# Side-chain edits in a minibinder against a methyltransferase domain protein

The target is a methyltransferase domain protein from Paenibacillaceae: MTTDFGKVSGDYAKYRDALPDLLFRQLKARGTDFGGRKGLDLGAGTGIFTRALAERGAEVTGIEPSAELIEAAVAQTRQAGMEPIPYVQAAAEEFRLPGTYSFVTAVRAWHWFDRGRTLGNIRRHLMPGGSLIVINSVFESTSEAVRLTFRILKENGIVLKPAGSNAEVRERRSGFPVNWFEEWERHGFRLRHEWEQAYTLAYTHEDWCGKIRSVSWLANESNELRMKVSGELLRNLSDFDAAVLPIPHKYSVAVLTLES

The starting design is a helical minibinder of 83 residues: MLDEDFQDWVERKMEELKKIEKLDIEEFEKNFKKLQKENLKAFDAVMDKNPKAFEFLLEFYQNLDDAYFRYQLRKMRREEEKQ

Structure prediction before any mutation:
């Protein structure tokens, strides 16, 4: 019996957020347009950003070490009615491809890499003046739905004793660890643009509850507790006026070019 | 008690997560439970007091969640191969 990773991963891909069209408009306004360009998407996962690049006319190849994620990405491309997108099963640090590329993207992936080795490998594959685009995204810390979710988890016995901490938090630069900027510069990449942008993703109440049933926080809990938590969350979401939850997020972008 | 900068703590936990993802499924399960509990403890400790630290913990949560999804896919593949 063959497992359909495409169907299982479809729910995961839905909850692992697509970035909004605004990102691409902002990139274009800053001189980065993917149309007709050859590029690599490192850590492509289930192909959400890879497909977004292809939809905008890029000749993109996804680089992903997980065979299971590649299977899901291929299935999602087919389900979307799109032309096939090439995927290469490899680590970002290790892939070898012929030719050179005009851009490389890494979306919610940079922190997974051995960053020095990956930068060296990007240099081998990126043409002079080519672009490296690093993007991260996160829920907003002030999201009421997220805070409600944590409260319900806590009330259901996922309670932790307070650690008591006044520890300092280092400042980030445009949403990235400051040391990443030094690493990029040392490897010959010149920063061209950096910014953050707030955006929202819309979830139905049911979709948000589905996401919470599947999260890693409940990974080892009984099905009874998962359903109890989900039911409590759904009831509490009824206090929101809209049938659709706007879940606030932000993305962080760094656009770099390889110096000749 | 956390005496270190939260960014340093998250980076160290990210390195732990990378290491455990290379382990077989059973060893991953065991070590993942530990990281999950540490993440939840850190959230409770900072939720009302340190909004910047809360954001770093959300980033680590997203990485934990991604690793958990990949582990589930690996388990499904292994169950299929047992046929």
């Amino acid at each position: 019996m063959t497992t359909d990773f495409g169907k299982v991963s479809g729910d995961y891909a839905k909850y692992r957020d697509a970035l909004p069209d605004l990102l691409f408009r902002q990139l274009k306004a800053r001189g980065t347009d993917f149309g007709g360009r050859k590029g690599l998407d490192l850590g492509a996962g289930t192909g959400i950003f890879t497909r977004a690049l292809a939809e905008r006319g890029a000749e993109v190849t996804g680089i992903e070490p997980s065979a299971e994620l590649i299977e899901a990405a291929v299935a999602q491309t087919r389900q979307a009615g799109m032309e096939p997108i090439p995927y290469v099963q490899a680590a970002a640090e290790e892939f070898r491809l012929p030719g050179t590329y005009s851009f490389v993207t890494a979306v919610r992936a940079w922190h997974w890499f051995d960053r020095g080795r990956t930068l060296g490998n990007i240099r081998r594959h990126l043409m002079p003046g080519g672009s490296l685009i690093v993007i991260n995204s996160v829920f907003e810390s002030t999201s009421e739905a997220v805070r409600l979710t944590f409260r319900i988890l806590k009330e259901n016995g996922i309670v932790l004793k307070p650690a008591g901490s006044n520890a300092e938090v280092r400042e980030r630069r445009s949403g990235f660890p400051v040391n990443w900027f030094e690493e990029w510069e040392r490897h010959g990449f010149r920063l061209r643009h950096e910014w953050e942008q707030a955006y929202t993703l819309a979830y139905t109440h049911e979709d948000w509850c589905g996401k919470i049933r599947s999260v890693s926080w409940l990974a080892n809990e009984s099905n009874e507790l998962r359903m109890k938590v989900s039911g409590e969350l759904l009831r509490n979401l009824s206090d929101f006026d809209a049938a659709v939850l706007p879940i606030p997020h932000k993305y962080s972008v760094a656009v770099l070019t390889l110096e000749s | 008690m956390l005496d270190e900068d939260f960014q340093d703590w998250v980076e160290r936990k990210m390195e732990e997560l990378k290491k455990i993802e290379k382990l077989d499924i059973e060893e991953f399960e065991k070590n993942f439970k530990k990281l999950q509990k540490e993440n939840l403890k850190a959230f409770d400790a900072v939720m009302d007091k340190n909004p910047k630290a809360f954001e770093f913990l959300l980033e680590f949560y997203q990485n934990l969640d991604d690793a958990y999804f990949r582990y589930q896919l690996r388990k499904m593949r292994r169950e299929e191969e047992k046929q």

The target site combines the aromatic side chains of Trp112, Phe150 and Trp217 with basic residues such as Arg16, Arg170 and Arg172. Three binder helices meet this surface, with helix 3 making the most extensive contact. All structures and binding effects described here are predicted rather than measured.

Each variant is made from the template, the best design so far, and compared with it. Edits always refer to the binder and are carried forward only where stated.

## 1. Phe32→Tyr

Phe32, in helix 2, rests against target Ser216. The tyrosine variant shows reduced predicted binding. Tyr32 hydrogen-bonds to Ser216 and reaches target Ala219, while binder Leu58 shifts from target Phe150 to Val138. The new bond may not repay the cost of stripping water from the hydroxyl.

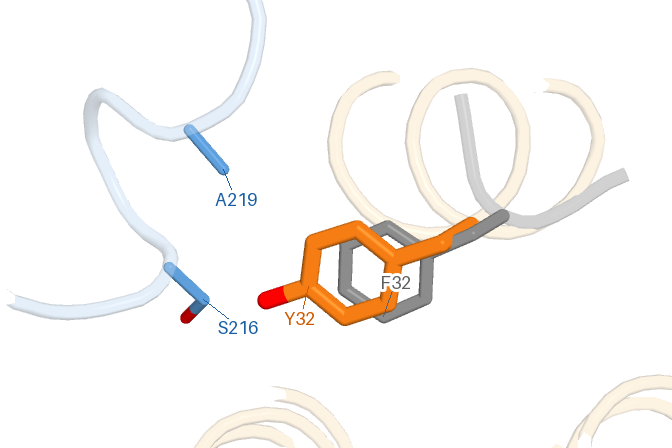
Phe32→Tyr beside target Ser216 and Ala219, with the old side chain gray, the new one orange and target residues blue. Each close-up shows one of several predicted models, with close polar atoms joined by dashes; the text counts only contacts that most of the models share.

## 2. Leu58→Tyr

Leu58, in helix 3, touches target Phe139 and Phe150. With tyrosine here, binding is expected to weaken. No reliable bound arrangement emerges, possibly because the larger, more polar side chain fits poorly against the two phenylalanines.

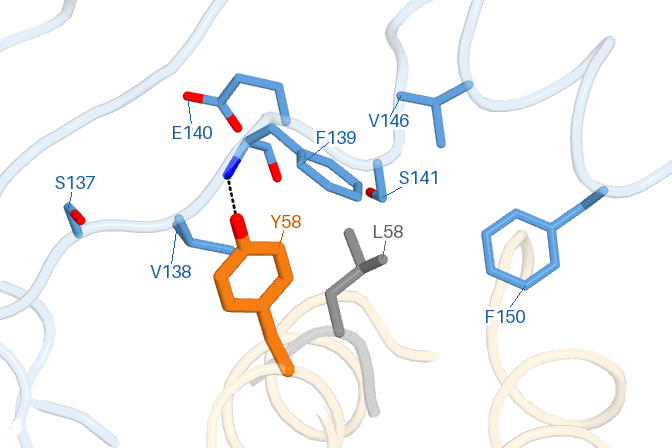
Leu58→Tyr among target residues including Phe139, Val146 and Phe150.

## 3. Leu17→Met and Glu55→Thr

Leu17, in helix 1, contacts target Trp112. Glu55, in helix 3, hydrogen-bonds to target Ser141 and pairs with Lys250, although it lies near the like-charged Glu140. If both edits are introduced, the prediction is impaired binding. The binder's placement becomes uncertain. Losing the salt bridge may matter, but neither edit is tested alone.

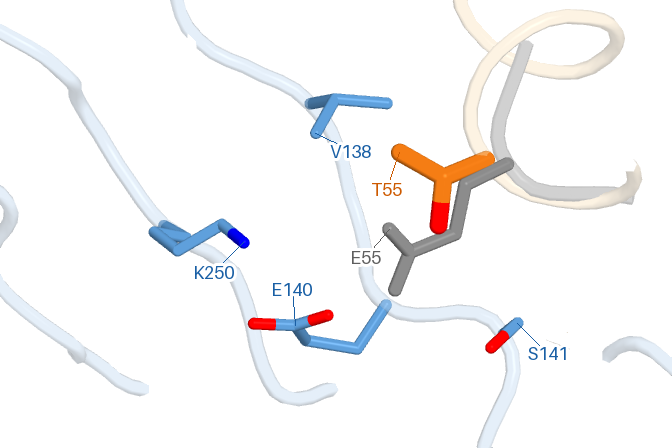
Glu55→Thr near target Glu140, Ser141 and Lys250.

## 4. Tyr61→Glu and Asn63→Pro

In helix 3, Tyr61 lies against target Val215 and Trp217, and Asn63 hydrogen-bonds to target His111 and Trp112. This variant shows greatly reduced predicted binding, with no dependable model of the complex. Either edit could be responsible: glutamate brings charge to a nonpolar patch, and proline tends to break helices.

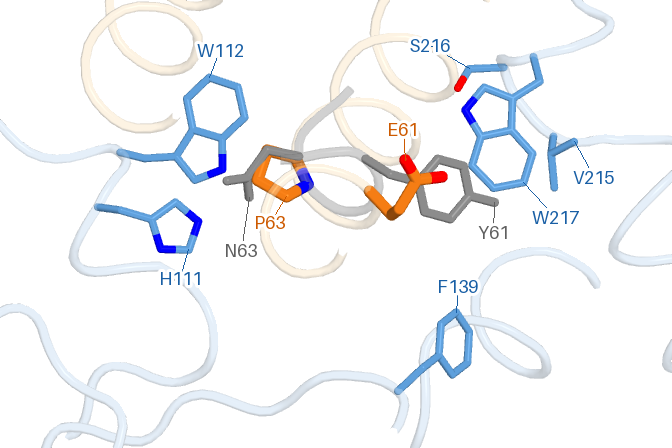
Tyr61→Glu and Asn63→Pro overlaid on the template's pose, near target His111, Trp112, Val215 and Trp217.

## 5. Leu40→Ile

Leu40, in helix 2, nestles against target Ile158 and Trp217. With isoleucine in its place, modelled binding is reduced. Ile40 keeps Trp217 but trades Ile158 for Val159, and binder Gln62 loses its hydrogen bond to the backbone of target Phe139. Branching closer to the backbone may suit this helical position less well.

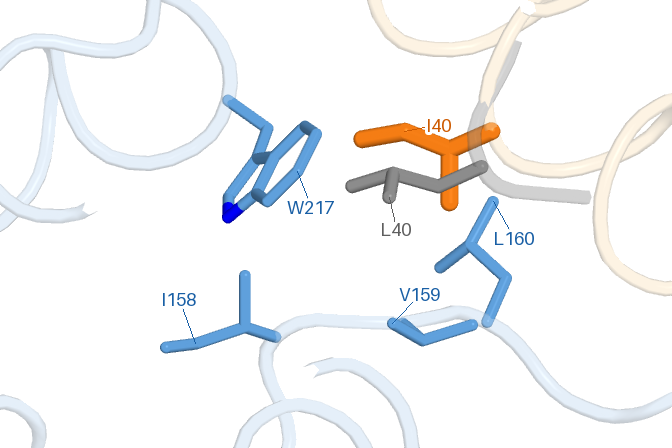
Leu40→Ile beside target Ile158, Val159 and Trp217.

## 6. Met47→Gln and Arg70→Tyr

Met47, in helix 2, touches target Phe150, while Arg70, in helix 3, lies along target Leu69 and Trp112. If both are replaced, the computed result is weaker binding. The new contacts cannot be assigned with confidence. A polar amide may cover Phe150 poorly, or a rigid ring may not fit where arginine does.

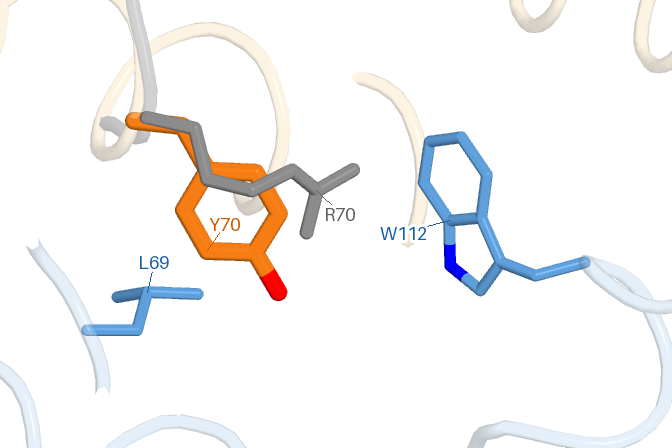
Arg70→Tyr with target Leu69 and Trp112.

## 7. Met14→Lys and Asp66→Gly

Met14, in helix 1, contacts target His111 and Trp112. Asp66, in helix 3, hydrogen-bonds to target Tyr12 and forms salt bridges with Arg16 and Arg108. The double variant shows much poorer predicted binding and has no well-defined position on the target. Lost charge pairing, a helix loosened by glycine and a new charge beside Trp112 could each contribute.

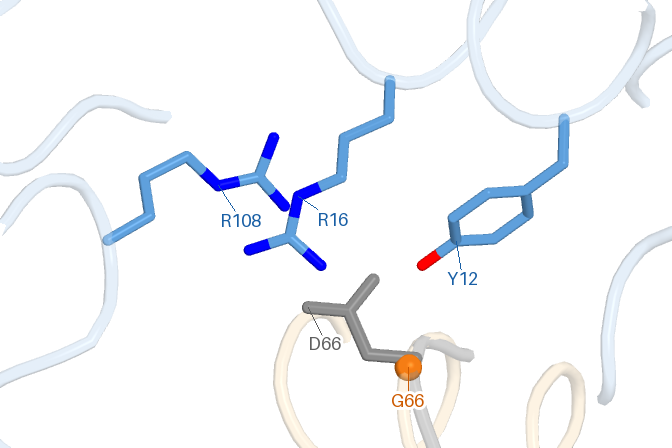
Asp66→Gly overlaid on the template's pose, with target Tyr12, Arg16 and Arg108.

## 8. Asp5→Gln

Asp5, in the N-terminal loop, pairs with target Arg170 and hydrogen-bonds to its backbone. With glutamine substituted, binding is predicted to fall. The bound geometry is uncertain, but a longer, neutral side chain probably cannot reproduce aspartate's close fit.

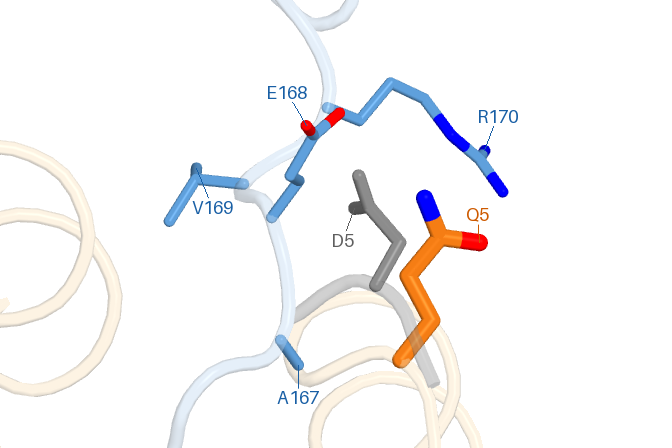
Asp5→Gln beside the target loop from Ala167 to Arg170.

## 9. Lys41→Glu and Phe56→Ile

Lys41, in helix 2, touches target Leu160, and Phe56, in helix 3, touches target Val169 and Arg172. If both edits are made, the prediction is improved binding, and this variant becomes the template.

Glu41 keeps Leu160 and adds target Pro162, while Ile56 retains only Arg172. Elsewhere, binder Asp5 loses its salt bridge, Gln62 loses a hydrogen bond, and Leu58 moves from target Phe150 to Val138. These contacts do not readily explain the gain, and neither edit can be credited alone.

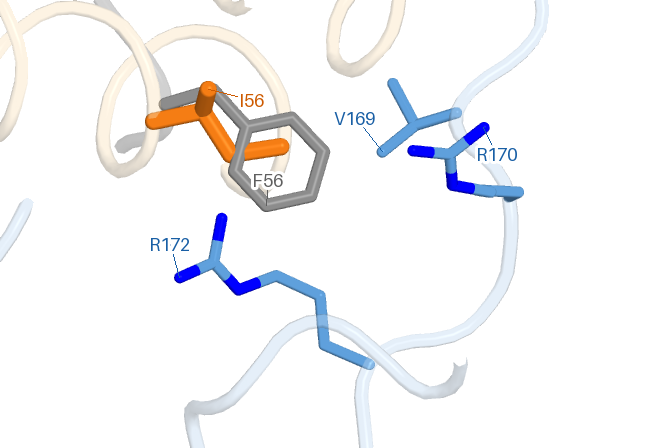
Phe56→Ile near target Val169, Arg170 and Arg172.

## 10. Phe6→Val

Phe6, at the start of helix 1, contacts target Ala167 and Val169 and shares a backbone hydrogen bond with Glu168. The valine variant shows improved predicted binding and is carried forward. Val6 gives up Ala167 but preserves the other interactions, suggesting that a compact side chain sits more comfortably against this target loop.

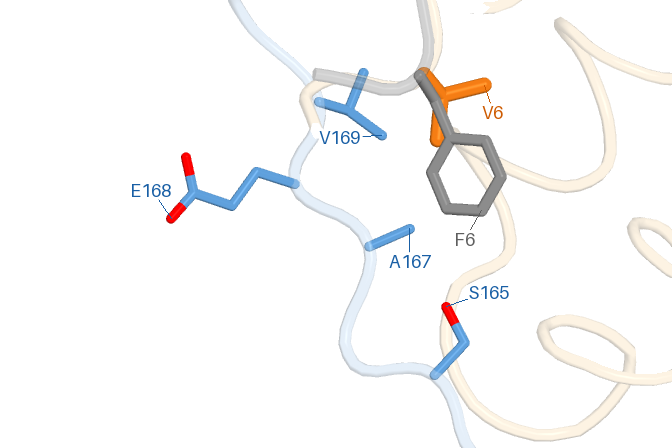
Phe6→Val beside target Ala167, Glu168 and Val169.

## 11. Asp8→Gln

Asp8, in helix 1, forms a salt bridge with target Arg170. With this edit applied, binding is expected to decline. Gln8 finds no lasting partner, and binder Val6 leaves target Val169. A new salt bridge from binder Arg77 to target Glu68 apparently fails to compensate.

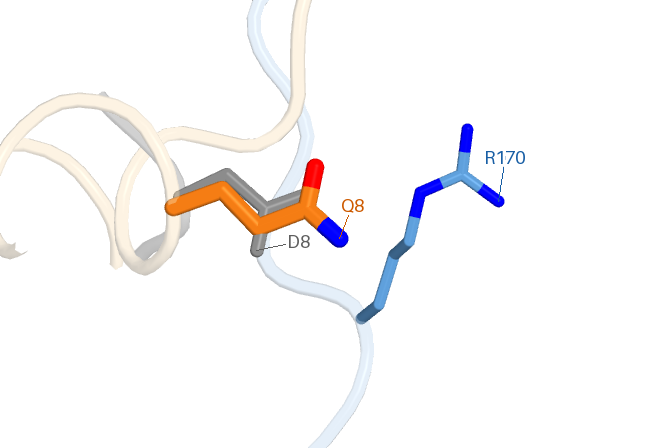
Asp8→Gln with target Arg170.

## 12. Leu40→Ile and Ala53→Trp

Leu40 now contacts target Val159 and Trp217, while Ala53, in helix 3, only grazes target Val169. If both edits are introduced, the computed verdict is severe impairment. Ile40 adds target Ile158, and Trp53 covers target Ala167 and Val169. However, binder Gln7 leaves target Arg170, and binder Asn50 loses a hydrogen bond to Ala167. Tryptophan may crowd this loop, although Ile40 alone is also unfavorable in an earlier template.

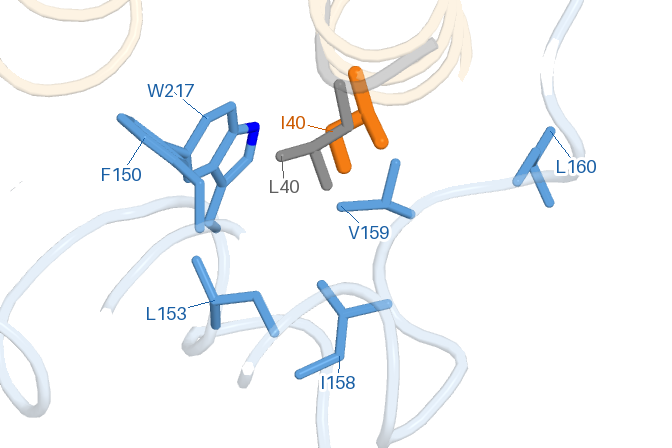
Leu40→Ile among target residues including Ile158, Val159 and Trp217.

## 13. Ala67→Leu and Leu73→Ile

In helix 3, Ala67 lies just within reach of target Trp112, and Leu73 contacts target Phe5 and Glu68. This variant shows sharply reduced modelled binding. Leu67 presses against Trp112 and Ile73 keeps both partners, while binder Lys18 loses a hydrogen bond to target His111. Crowding near Trp112 or isoleucine's weaker helix preference may contribute; the contacts do not settle it.

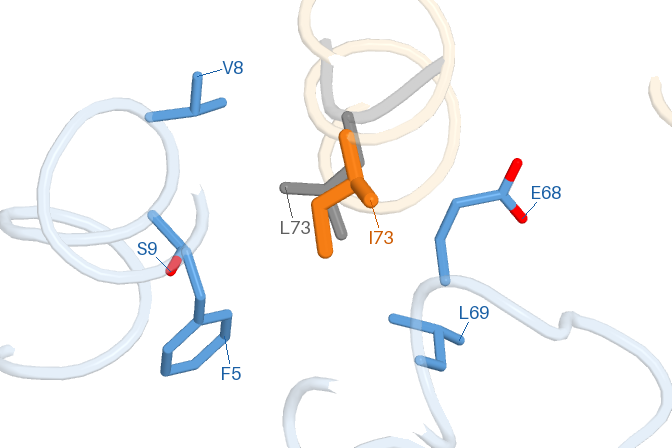
Leu73→Ile near target Phe5, Glu68 and Leu69.

## 14. Asp5→Tyr

In this template, Asp5 touches target Val169 and Arg170 and still hydrogen-bonds to the latter's backbone. With tyrosine here, binding is predicted to drop steeply, and the binder cannot be placed reliably. Like the glutamine result, this suggests that the position needs a short hydrogen-bonding side chain.

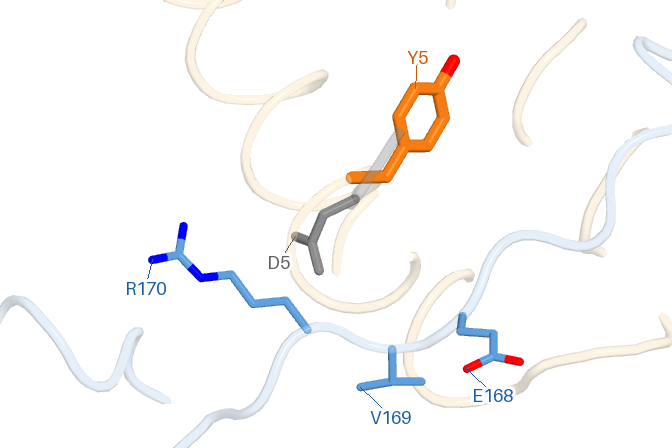
Asp5→Tyr beside target Glu168, Val169 and Arg170.

## 15. Asp5→Ser and Gln36→Phe

Asp5 holds the backbone of target Arg170. Gln36, in helix 2, hydrogen-bonds to the backbone of target Ser216 and touches Trp217. If both are changed, the prediction is impaired binding. Ser5 still touches Arg170, and Phe36 meets target Val215 and Ala219, but neither keeps its hydrogen bond. Either loss could account for the decline.

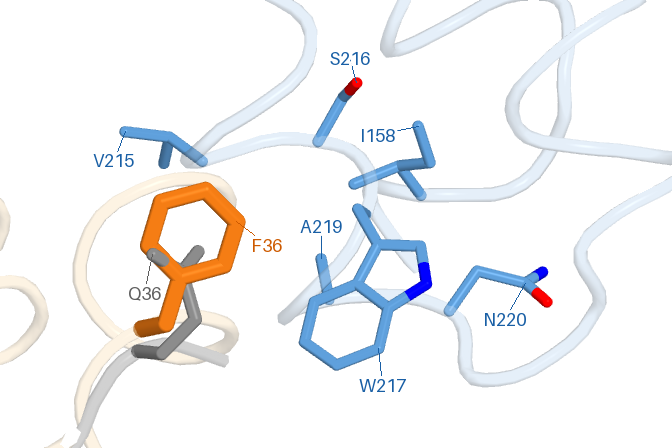
Gln36→Phe near target Val215, Ser216, Trp217 and Ala219.

## 16. Phe43→Met

Phe43, in helix 2, leans on target Phe150. The methionine variant shows improved predicted binding and becomes the template. Met43 keeps Phe150 and also reaches target Trp217, while binder Glu59 gains a hydrogen bond to target His111. A flexible chain may fill the space between the two aromatic residues better than a rigid ring.

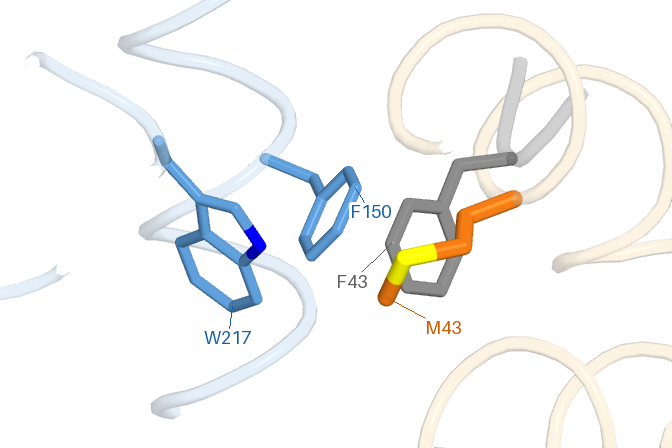
Phe43→Met with target Phe150 and Trp217.

## The resulting design and the target's preferences

Variant 16 is the best overall, with far better predicted binding than the start. It carries Phe6→Val, Lys41→Glu, Phe43→Met and Phe56→Ile.

Its sequence is: MLDEDVQDWVERKMEELKKIEKLDIEEFEKNFKKLQKENLEAMDAVMDKNPKAFEILLEFYQNLDDAYFRYQLRKMRREEEKQ

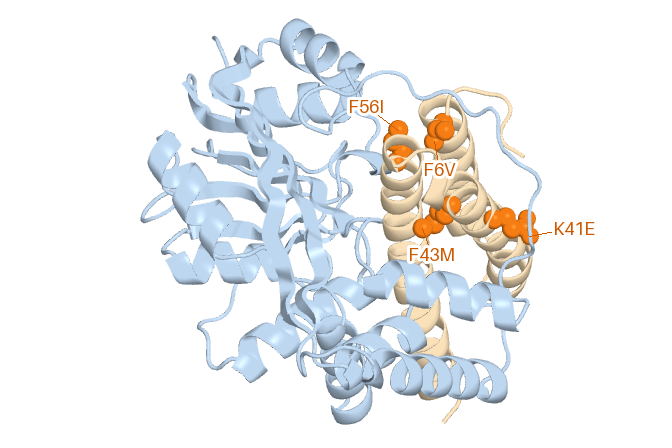
The final complex, with the target pale blue, the binder pale orange and side chains that differ from the start as orange spheres.

The predictions favor medium-sized nonpolar side chains at binder positions 40, 43 and 58 (leucine, methionine and leucine), facing the target surface around Phe139, Phe150 and Trp217. At the target loop bearing Arg170, they favor short acidic residues at binder positions 5 and 8 and a compact valine at 6. Binder Glu41 and Ile56 are supported as a pair.

Combined edits suggest, less directly, keeping binder Met14, Leu17 and Asn63 against target Trp112, binder Gln36 and Tyr61 near target Trp217, and binder Glu55 and Asp66 paired with target Lys250 and Arg16.

The predictions disfavor tyrosine at binder positions 5, 32 and 58, glutamine at 5 and 8, and isoleucine at 40. Variants that enlarge Ala53 or Ala67, or put proline or glycine into helix 3, fare especially poorly, though each carries a second edit. Overall, side-chain fit appears to matter more to modelled binding than extra contacts do.